Q: The target is a DUF11 domain-containing protein from Actinomycetes, with this sequence: MRSQRFRRLGLSATLALAAGLTCMAQPASAAPAAPMTVTVDKATAKPGDTVTVTLTFTNDQTTNTQFVYQSIQPTWNTSQDPALKYAFKSCTGDTVQCDVANQSGTLRYHVPVLPGATRTAKLTYQIAPDSACGPSRKIELYSYLYYEYQGGQAKKDGVFQTSTDIACATPAPAAAHK

The starting minibinder has this one: MTEREEVIARFREFYRRVTGGEVPLQEAIEIARQLVAEFEAIPEEEEPDYEFDKYKHMAIAFLAHLERAARQ

Structure prediction before any mutation:
């Protein structure tokens, strides 16, 4: 009897604590208003390797999204390093179009996307066996998102956790002075 | 060649030049701004033109990317 009343009264006190927890917990769980994620399966790769890029879109609006475009491209610094040799090879997902070019990918997700619903796509790129490698060599990617919903439209962009360091598999024979 | 086909062709050649290292960053931004303006000036059609929409958004994305690079 007394423990049950305490548990019920504890719910009232928990509401006060929940208000405090709500203030502290919201920033982390509300993955900073960015309705997209971009991840790579390898933080470090070698010439010859394949890297998978996973893209998501989550509808952060209160109405359906009716058009969702996303792209992935090298950053300016990556694109201006001609010794980095890589190419996108595949693009798949919950998409009506999923296209790759040599060094970019573009896609449109299936619509409508309901509020809070998520769409996922995966692209692959392959690092050429003769690509440059070693210190300061990385492939860093830039993603762009555009979507339309009832009552508006939004754009998001940025460099996400898409950077992959390109390590040498073995010392270059010419660099191995004996 | 339609107006849409013409702007797509100019964007594709521009993209090839920039990613080939033939265009300095500030010049690339200026050209990209003009191309985006041309894409945006072409009226939407009653039926979706997904090939045009793809290149329009590639151009918008590329401009955003170039402008980000200029801020670094």
């Amino acid at each position: 009897m007394r423990s049950q009343r305490f548990r019920r009264l504890g719910l009232s006190a928990t509401l006060a604590l929940a208000a405090g927890l709500t203030c502290m917990a919201q920033p982390a769980s509300a993955a900073p208003a960015a309705p997209m994620t971009v991840t790579v399966d390898k933080a470090t790769a070698k010439p010859g390797d394949t890297v998978t890029v996973t893209l998501t879109f989550t509808n952060d609006q209160t109405t359906n999204t009716q058009f969702v475009y996303q792209s992935i491209q090298p950053t300016w610094n990556t694109s201006q390093d001609p010794a980095l040799k890589y190419a996108f090879k595949s693009c798949t997902g919950d998409t009506v179009q999923c296209d790759v070019a040599n060094q970019s990918g573009t896609l449109r997700y299936h619509v409508p996307v309901l509020p809070g619903a998520t769409r996922t796509a995966k692209l692959t790129y392959q690092i050429a066996p003769d690509s440059a490698c070693g210190p300061s060599r990385k492939i860093e990617l830039y993603s762009y998102l555009y979507y339309e919903y009832q009552g508006g439209q939004a754009k998001k962009d940025g460099v996400f956790q898409t950077s992959t360091d390109i390590a040498c598999a073995t010392p270059a024979p010419a660099a191995a002075h004996k | 060649m339609t107006e849409r086909e013409e702007v797509i062709a100019r964007f594709r050649e521009f993209y090839r030049r920039v990613t080939g290292g033939e265009v300095p960053l500030q010049e690339a931004i200026e050209i990209a701004r003009q191309l985006v303006a041309e894409f945006e000036a072409i009226p939407e059609e009653e039926e979706p033109d997904y090939e045009f929409d793809k290149y329009k958004h590639m151009a918008i994305a590329f401009l955003a990317h170039l402008e980000r690079a200029a801020r670094q």

A: All structures and binding effects discussed here are predicted by computation rather than measured in a laboratory.

Q: What does phenylalanine in place of the binder's His57 do?

A: His57, in helix 3, rests against the target's Phe67, Tyr69 and Tyr146. Computed binding goes up sharply, and this variant becomes the template, the best design so far, on which further substitutions are made. Phe57 keeps the same partners, while binder Ala64 and His65 gain contacts with target Tyr144 and Gln73, respectively. A nonpolar ring probably suits this aromatic patch better than polar histidine.

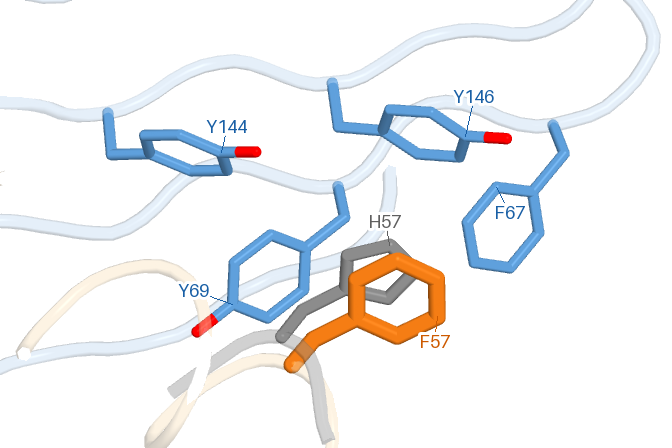
Phenylalanine (orange) in place of His57 (gray), with target Phe67, Tyr69, Tyr144 and Tyr146 (blue). Throughout, dashed lines are the polar contacts of just the one model drawn; the text counts only contacts that most of the models share.

Q: And valine in place of Pro48?

A: This binder loop residue only grazes the target's Arg5. Computed binding stays about level, so the template is kept. Val48 has no lasting contact with the target, which suggests that the position contributes little.

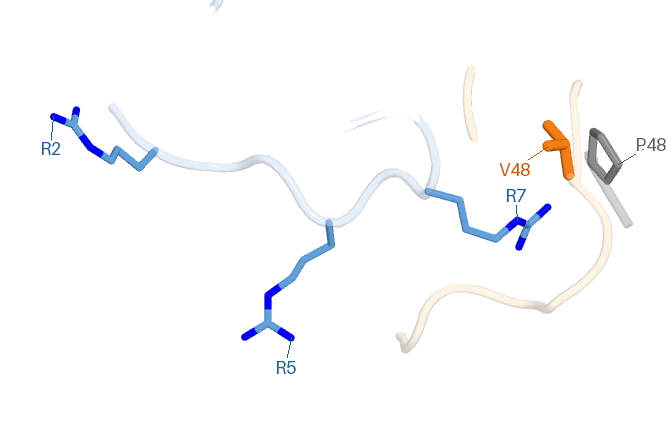
Valine in place of Pro48, with target Arg2, Arg5 and Arg7.

Q: What about glycine in place of Pro24?

A: Pro24 also lies in a binder loop, without a stable target contact. Computed binding goes down, and proline stays. Gly24 brushes the target's Trp76, which hardly explains the loss. Proline restricts the backbone whereas glycine frees it, so a looser loop may be the cause.

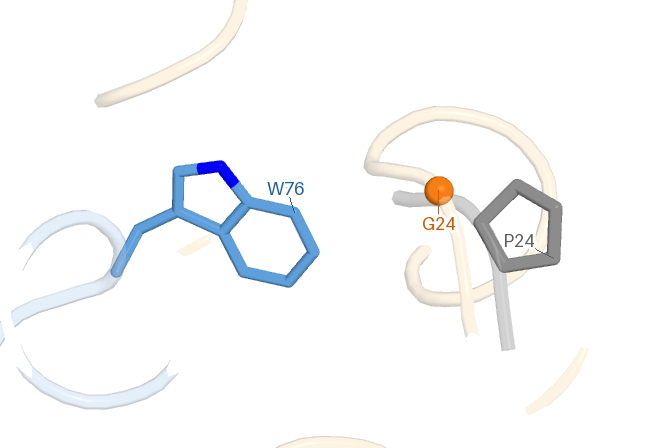
Glycine in place of Pro24, with target Trp76.

Q: How does the binder fare with leucine in place of Gly21, aspartate in place of Glu44, tyrosine in place of Glu45 and glutamine in place of Ala61?

A: In the loops, Gly21 lightly touches target Gln80, Glu44 lies against target Ser3 and hydrogen-bonds to its backbone, and Glu45 has no regular partner. Ala61, in helix 3, sits against target Tyr144. Computed binding goes down steeply, and the set is dropped. The binder cannot be placed reliably, so its new contacts are unknown. Glutamine may crowd position 61, but this trial cannot separate the substitutions.

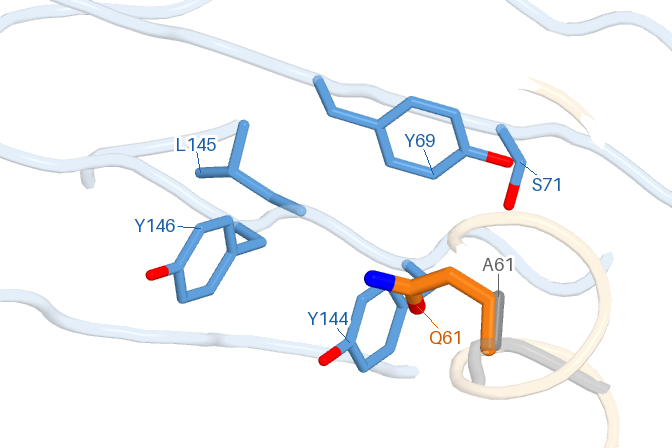
Glutamine in place of Ala61, overlaid on the template's pose, with target Tyr69, Ser71, Tyr144, Leu145 and Tyr146.

Q: What happens with just threonine in place of Glu45?

A: The binder's Glu45 makes no consistent target contact, and computed binding is essentially unchanged, as is the template. Thr45 finds no partner either, so the charge here seems dispensable.

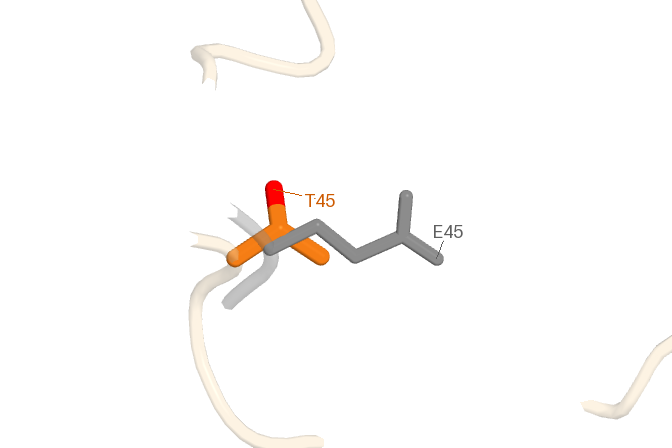
Threonine in place of the binder's Glu45.

Q: And tyrosine in place of Phe62?

A: Phe62, in the binder's helix 3, just reaches target Gln73. Computed binding holds steady, and the template keeps phenylalanine. Tyr62 lies more fully against Gln73, apparently for no net benefit.

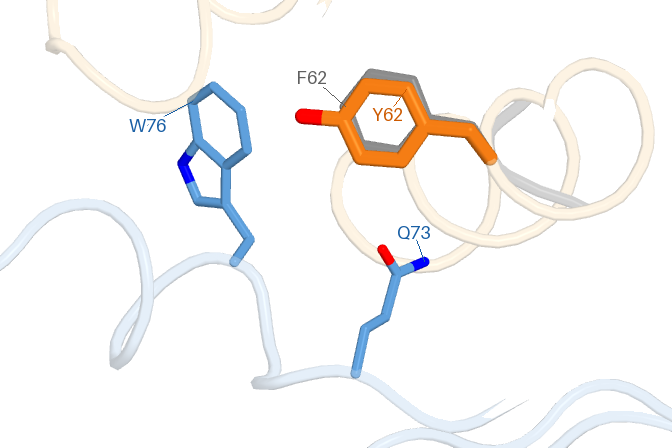
Tyrosine in place of Phe62, with target Gln73 and Trp76.

Q: What comes of asparagine in place of Asp53?

A: Asp53, in the same binder helix, has no persistent target partner. Computed binding goes down a long way, so aspartate remains. The binder shifts, bringing Asn53 against target Tyr146, Tyr50 against target Phe67 and Lys54 against target Tyr69. Lys54 loses its salt bridge to target Asp99, and binder Met58 and Ala64 leave target Thr106 and Tyr144. The negative charge may help set the binder's orientation even without a direct partner.

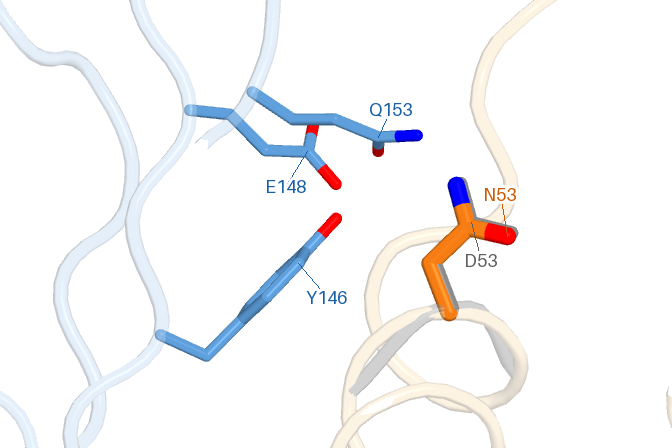
Asparagine in place of Asp53, with the template overlaid on the new pose beside target Tyr146, Glu148 and Gln153.

Q: How about tryptophan in place of Tyr15?

A: Tyr15, in the binder's helix 1, skims target Gln73, Gln103 and Ser104. Computed binding goes down, and the substitution is set aside. Trp15 leans on target Pro74, binder Ala28 and Phe62 meet target Trp76, and binder Tyr50 meets target Gln97. However, the Lys54 salt bridge is lost again, and binder His65 and Arg68 part from target Gln73 and Tyr142. Fitting the larger ring may cost more than the added packing repays.

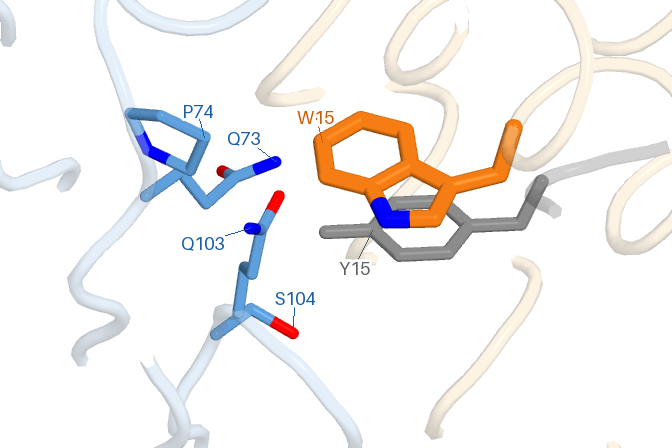
Tryptophan in place of Tyr15, with target Gln73, Pro74, Gln103 and Ser104.

Q: What does tyrosine in place of Val23 do?

A: Val23, in a binder loop, has a glancing contact with target Trp76. Computed binding goes up, making this the template. Tyr23 only brushes target Trp76 and Gln80, while binder Phe57 trades target Phe67 for Gln70, Ser71 and Thr106. The benefit may be indirect, since the tyrosine's own contacts do little to explain it.

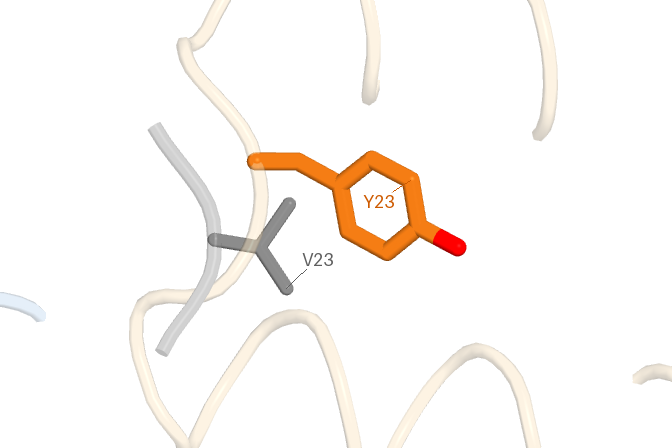
Tyrosine in place of the binder's Val23.

Q: And alanine in place of Val18?

A: Val18, in the binder's helix 1, rests on target Trp76 and hydrogen-bonds through its backbone to target Gln80. Computed binding hardly moves, and the template stands. Ala18 gives up the packing but keeps the hydrogen bond, so valine's extra bulk appears unnecessary.

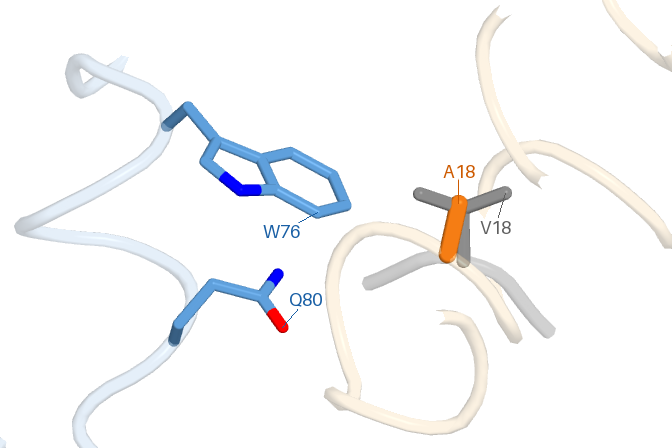
Alanine in place of Val18, with target Trp76 and Gln80.

Q: What about methionine in place of His65?

A: His65, in the binder's helix 3, nestles among target Thr75, Trp76 and Tyr142, with hydrogen bonds to Gln73 and the Trp76 backbone. Computed binding goes up, and methionine enters the template. In a shifted pose, Met65 lies against all these residues, and its backbone hydrogen-bonds to Tyr142. The backbone of binder Ala61 now bonds to Gln73, and Phe57 returns to its earlier aromatic partners. A flexible nonpolar chain may fit well enough here to offset histidine's lost hydrogen bonds.

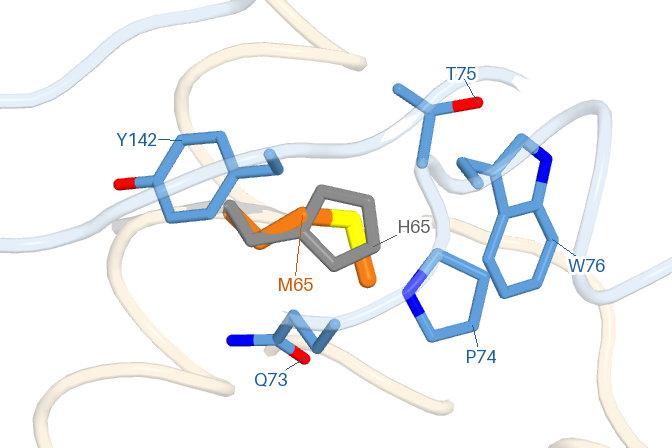
Methionine in place of His65, with target Gln73, Pro74, Thr75, Trp76 and Tyr142.

Q: Suppose the binder has asparagine in place of Val18, phenylalanine in place of Leu25, leucine in place of Ala61 and arginine in place of Ala69?

A: Val18, Leu25 and Ala69, from helices 1, 2 and 3, all touch target Trp76, and Ala61 touches target Tyr144. The backbones of Val18 and Ala61 also bond to target Gln80 and Gln73. Computed binding goes down heavily, and none is carried forward. No dependable bound arrangement emerges. Disruption around Trp76 and crowding at position 61 are both plausible, but neither is isolated.

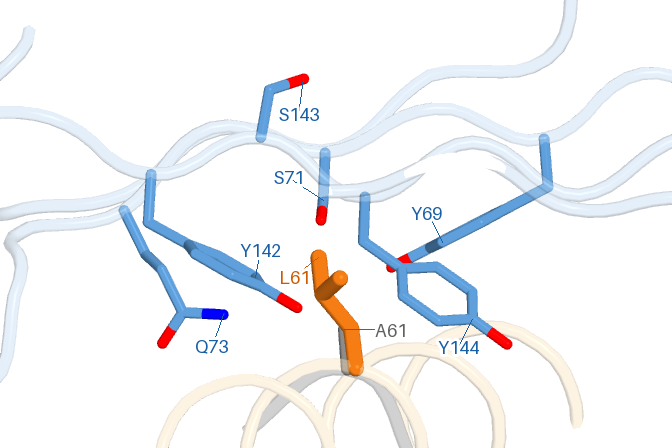
Leucine in place of Ala61, overlaid on the template's pose, with target residues including Ser71, Gln73, Tyr142 and Tyr144.

Q: What does glutamate in place of Ala61 do on its own?

A: The binder's Ala61 has those same contacts with target Tyr144 and Gln73. Computed binding goes down by a wide margin, leaving the template as it is. Glu61 still touches Tyr144 and hydrogen-bonds to target Ser71 and Gln73, but the binder moves, and its Met65 and Arg68 lose their packing with target Gln73 and Gly158. The hydrogen bonds probably cannot repay the cost of burying a larger, charged side chain.

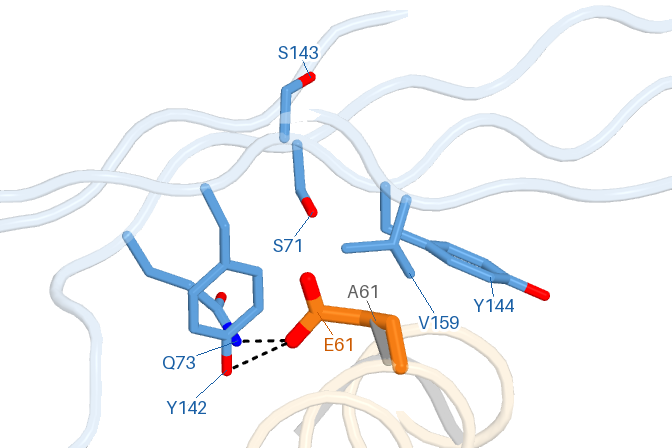
Glutamate in place of Ala61, with the template overlaid on the new pose beside target Ser71, Gln73, Tyr142 and Tyr144.

Q: And valine back in place of Tyr23?

A: The binder's Tyr23 lightly contacts target Trp76 and Gln80. Computed binding is about the same, so the template retains tyrosine. Val23 grazes Trp76. Binder Tyr15, Thr19 and Gly21 gain contacts with target Gln103, Pro74 and Ser79, while binder Val18, Met65 and Arg68 lose theirs with target Gln80, Gln73 and Gly158. Tyrosine's earlier advantage seems to depend on context, which now includes Met65.

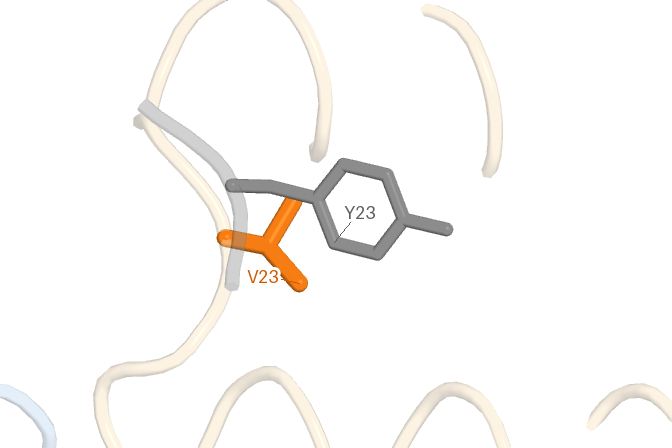
Valine in place of the binder's Tyr23.

Q: What happens with alanine in place of Val18, glycine in place of Ala61, histidine in place of Met65 and threonine in place of Ala69?

A: Binder Val18 contacts target Trp76 and Gln80. Along the binder's helix 3, Ala61 contacts target Gln73 and Tyr144, Met65 spans target Gln73, Thr75, Trp76 and Tyr142, and Ala69 meets Trp76. Computed binding goes up, and the whole set joins the template.

The pose changes. Ala18 keeps the backbone bond to Gln80, and Gly61 only skims Tyr142 and Tyr144. His65 lies against Thr75, Trp76 and Tyr142 and bonds to the Trp76 backbone, while Thr69 rests on Trp76. Binder Tyr15, Thr19 and Tyr50 gain contacts with target Gln73, Ser79 and Phe67, as binder Met58, Ala64 and Arg68 lose theirs with target Thr106, Tyr144 and Tyr142. Glycine might let the helix settle in a way that suits histidine, but no single substitution can take the credit.

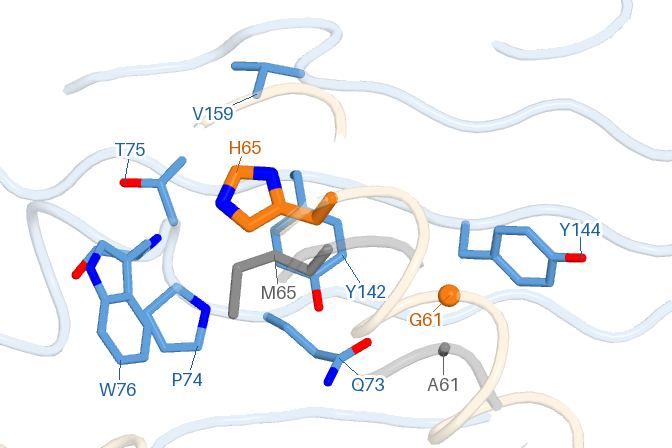
Histidine in place of Met65 and glycine in place of Ala61, with target residues including Gln73, Thr75, Trp76, Tyr142 and Tyr144.

Q: How about glutamine in place of Glu46?

A: Glu46, in a binder loop, just reaches target Met1. Computed binding shows no real change, and glutamate stays. Gln46 has no stable partner, suggesting that this peripheral contact matters little.

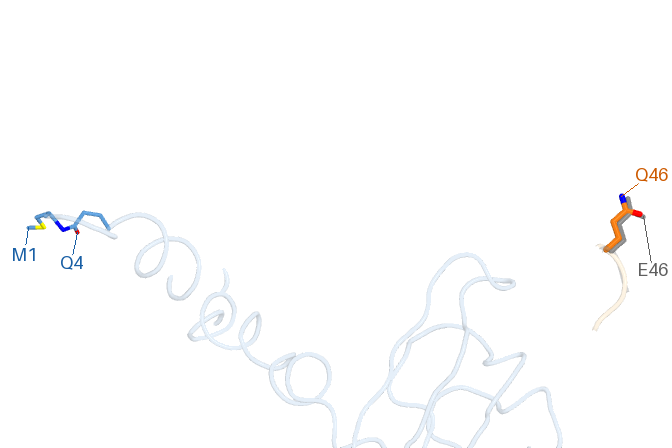
Glutamine in place of Glu46, with target Met1 and Gln4.

Q: Which design ranks highest overall?

A: The current template, whose computed binding is far above that of the start. It differs by Ala18, Tyr23, Phe57, Gly61 and Thr69: MTEREEVIARFREFYRRATGGEYPLQEAIEIARQLVAEFEAIPEEEEPDYEFDKYKFMAIGFLAHLERTARQ

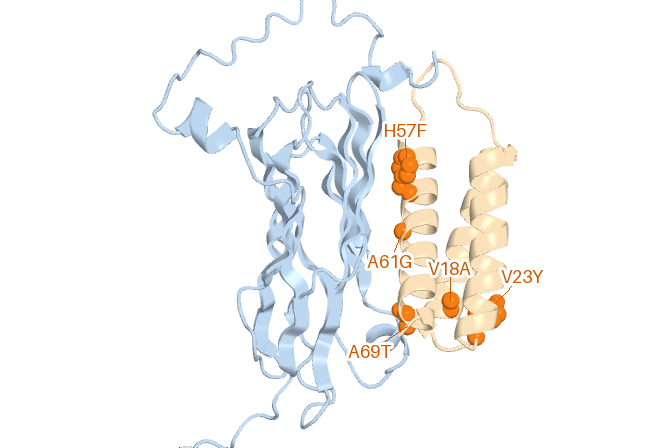
The final complex, with the target pale blue, the binder pale orange and side chains that differ from the start as orange spheres.

Q: What does this target want from a binder?

A: The predictions favor an interface carried mainly by helix 3. Phenylalanine at binder position 57, against target Phe67, Tyr69, Tyr144 and Tyr146, gives the clearest single gain. They also favor a mostly nonpolar cradle for target Trp76, formed by binder Leu25, Ala28, Phe62, Leu66 and Thr69, with histidine or methionine at 65 depending on its neighbors. Position 61 does best small, as alanine or glycine. In the best design, binder Asp53 and Lys54 form salt bridges with target Arg5 and Asp99, and binder Tyr15 hydrogen-bonds to target Gln73.

The predictions disfavor asparagine at binder position 53, tryptophan at 15, glycine at 24 and glutamate at 61. Glutamine and leucine at 61 are suspect too, although they appear only alongside other substitutions.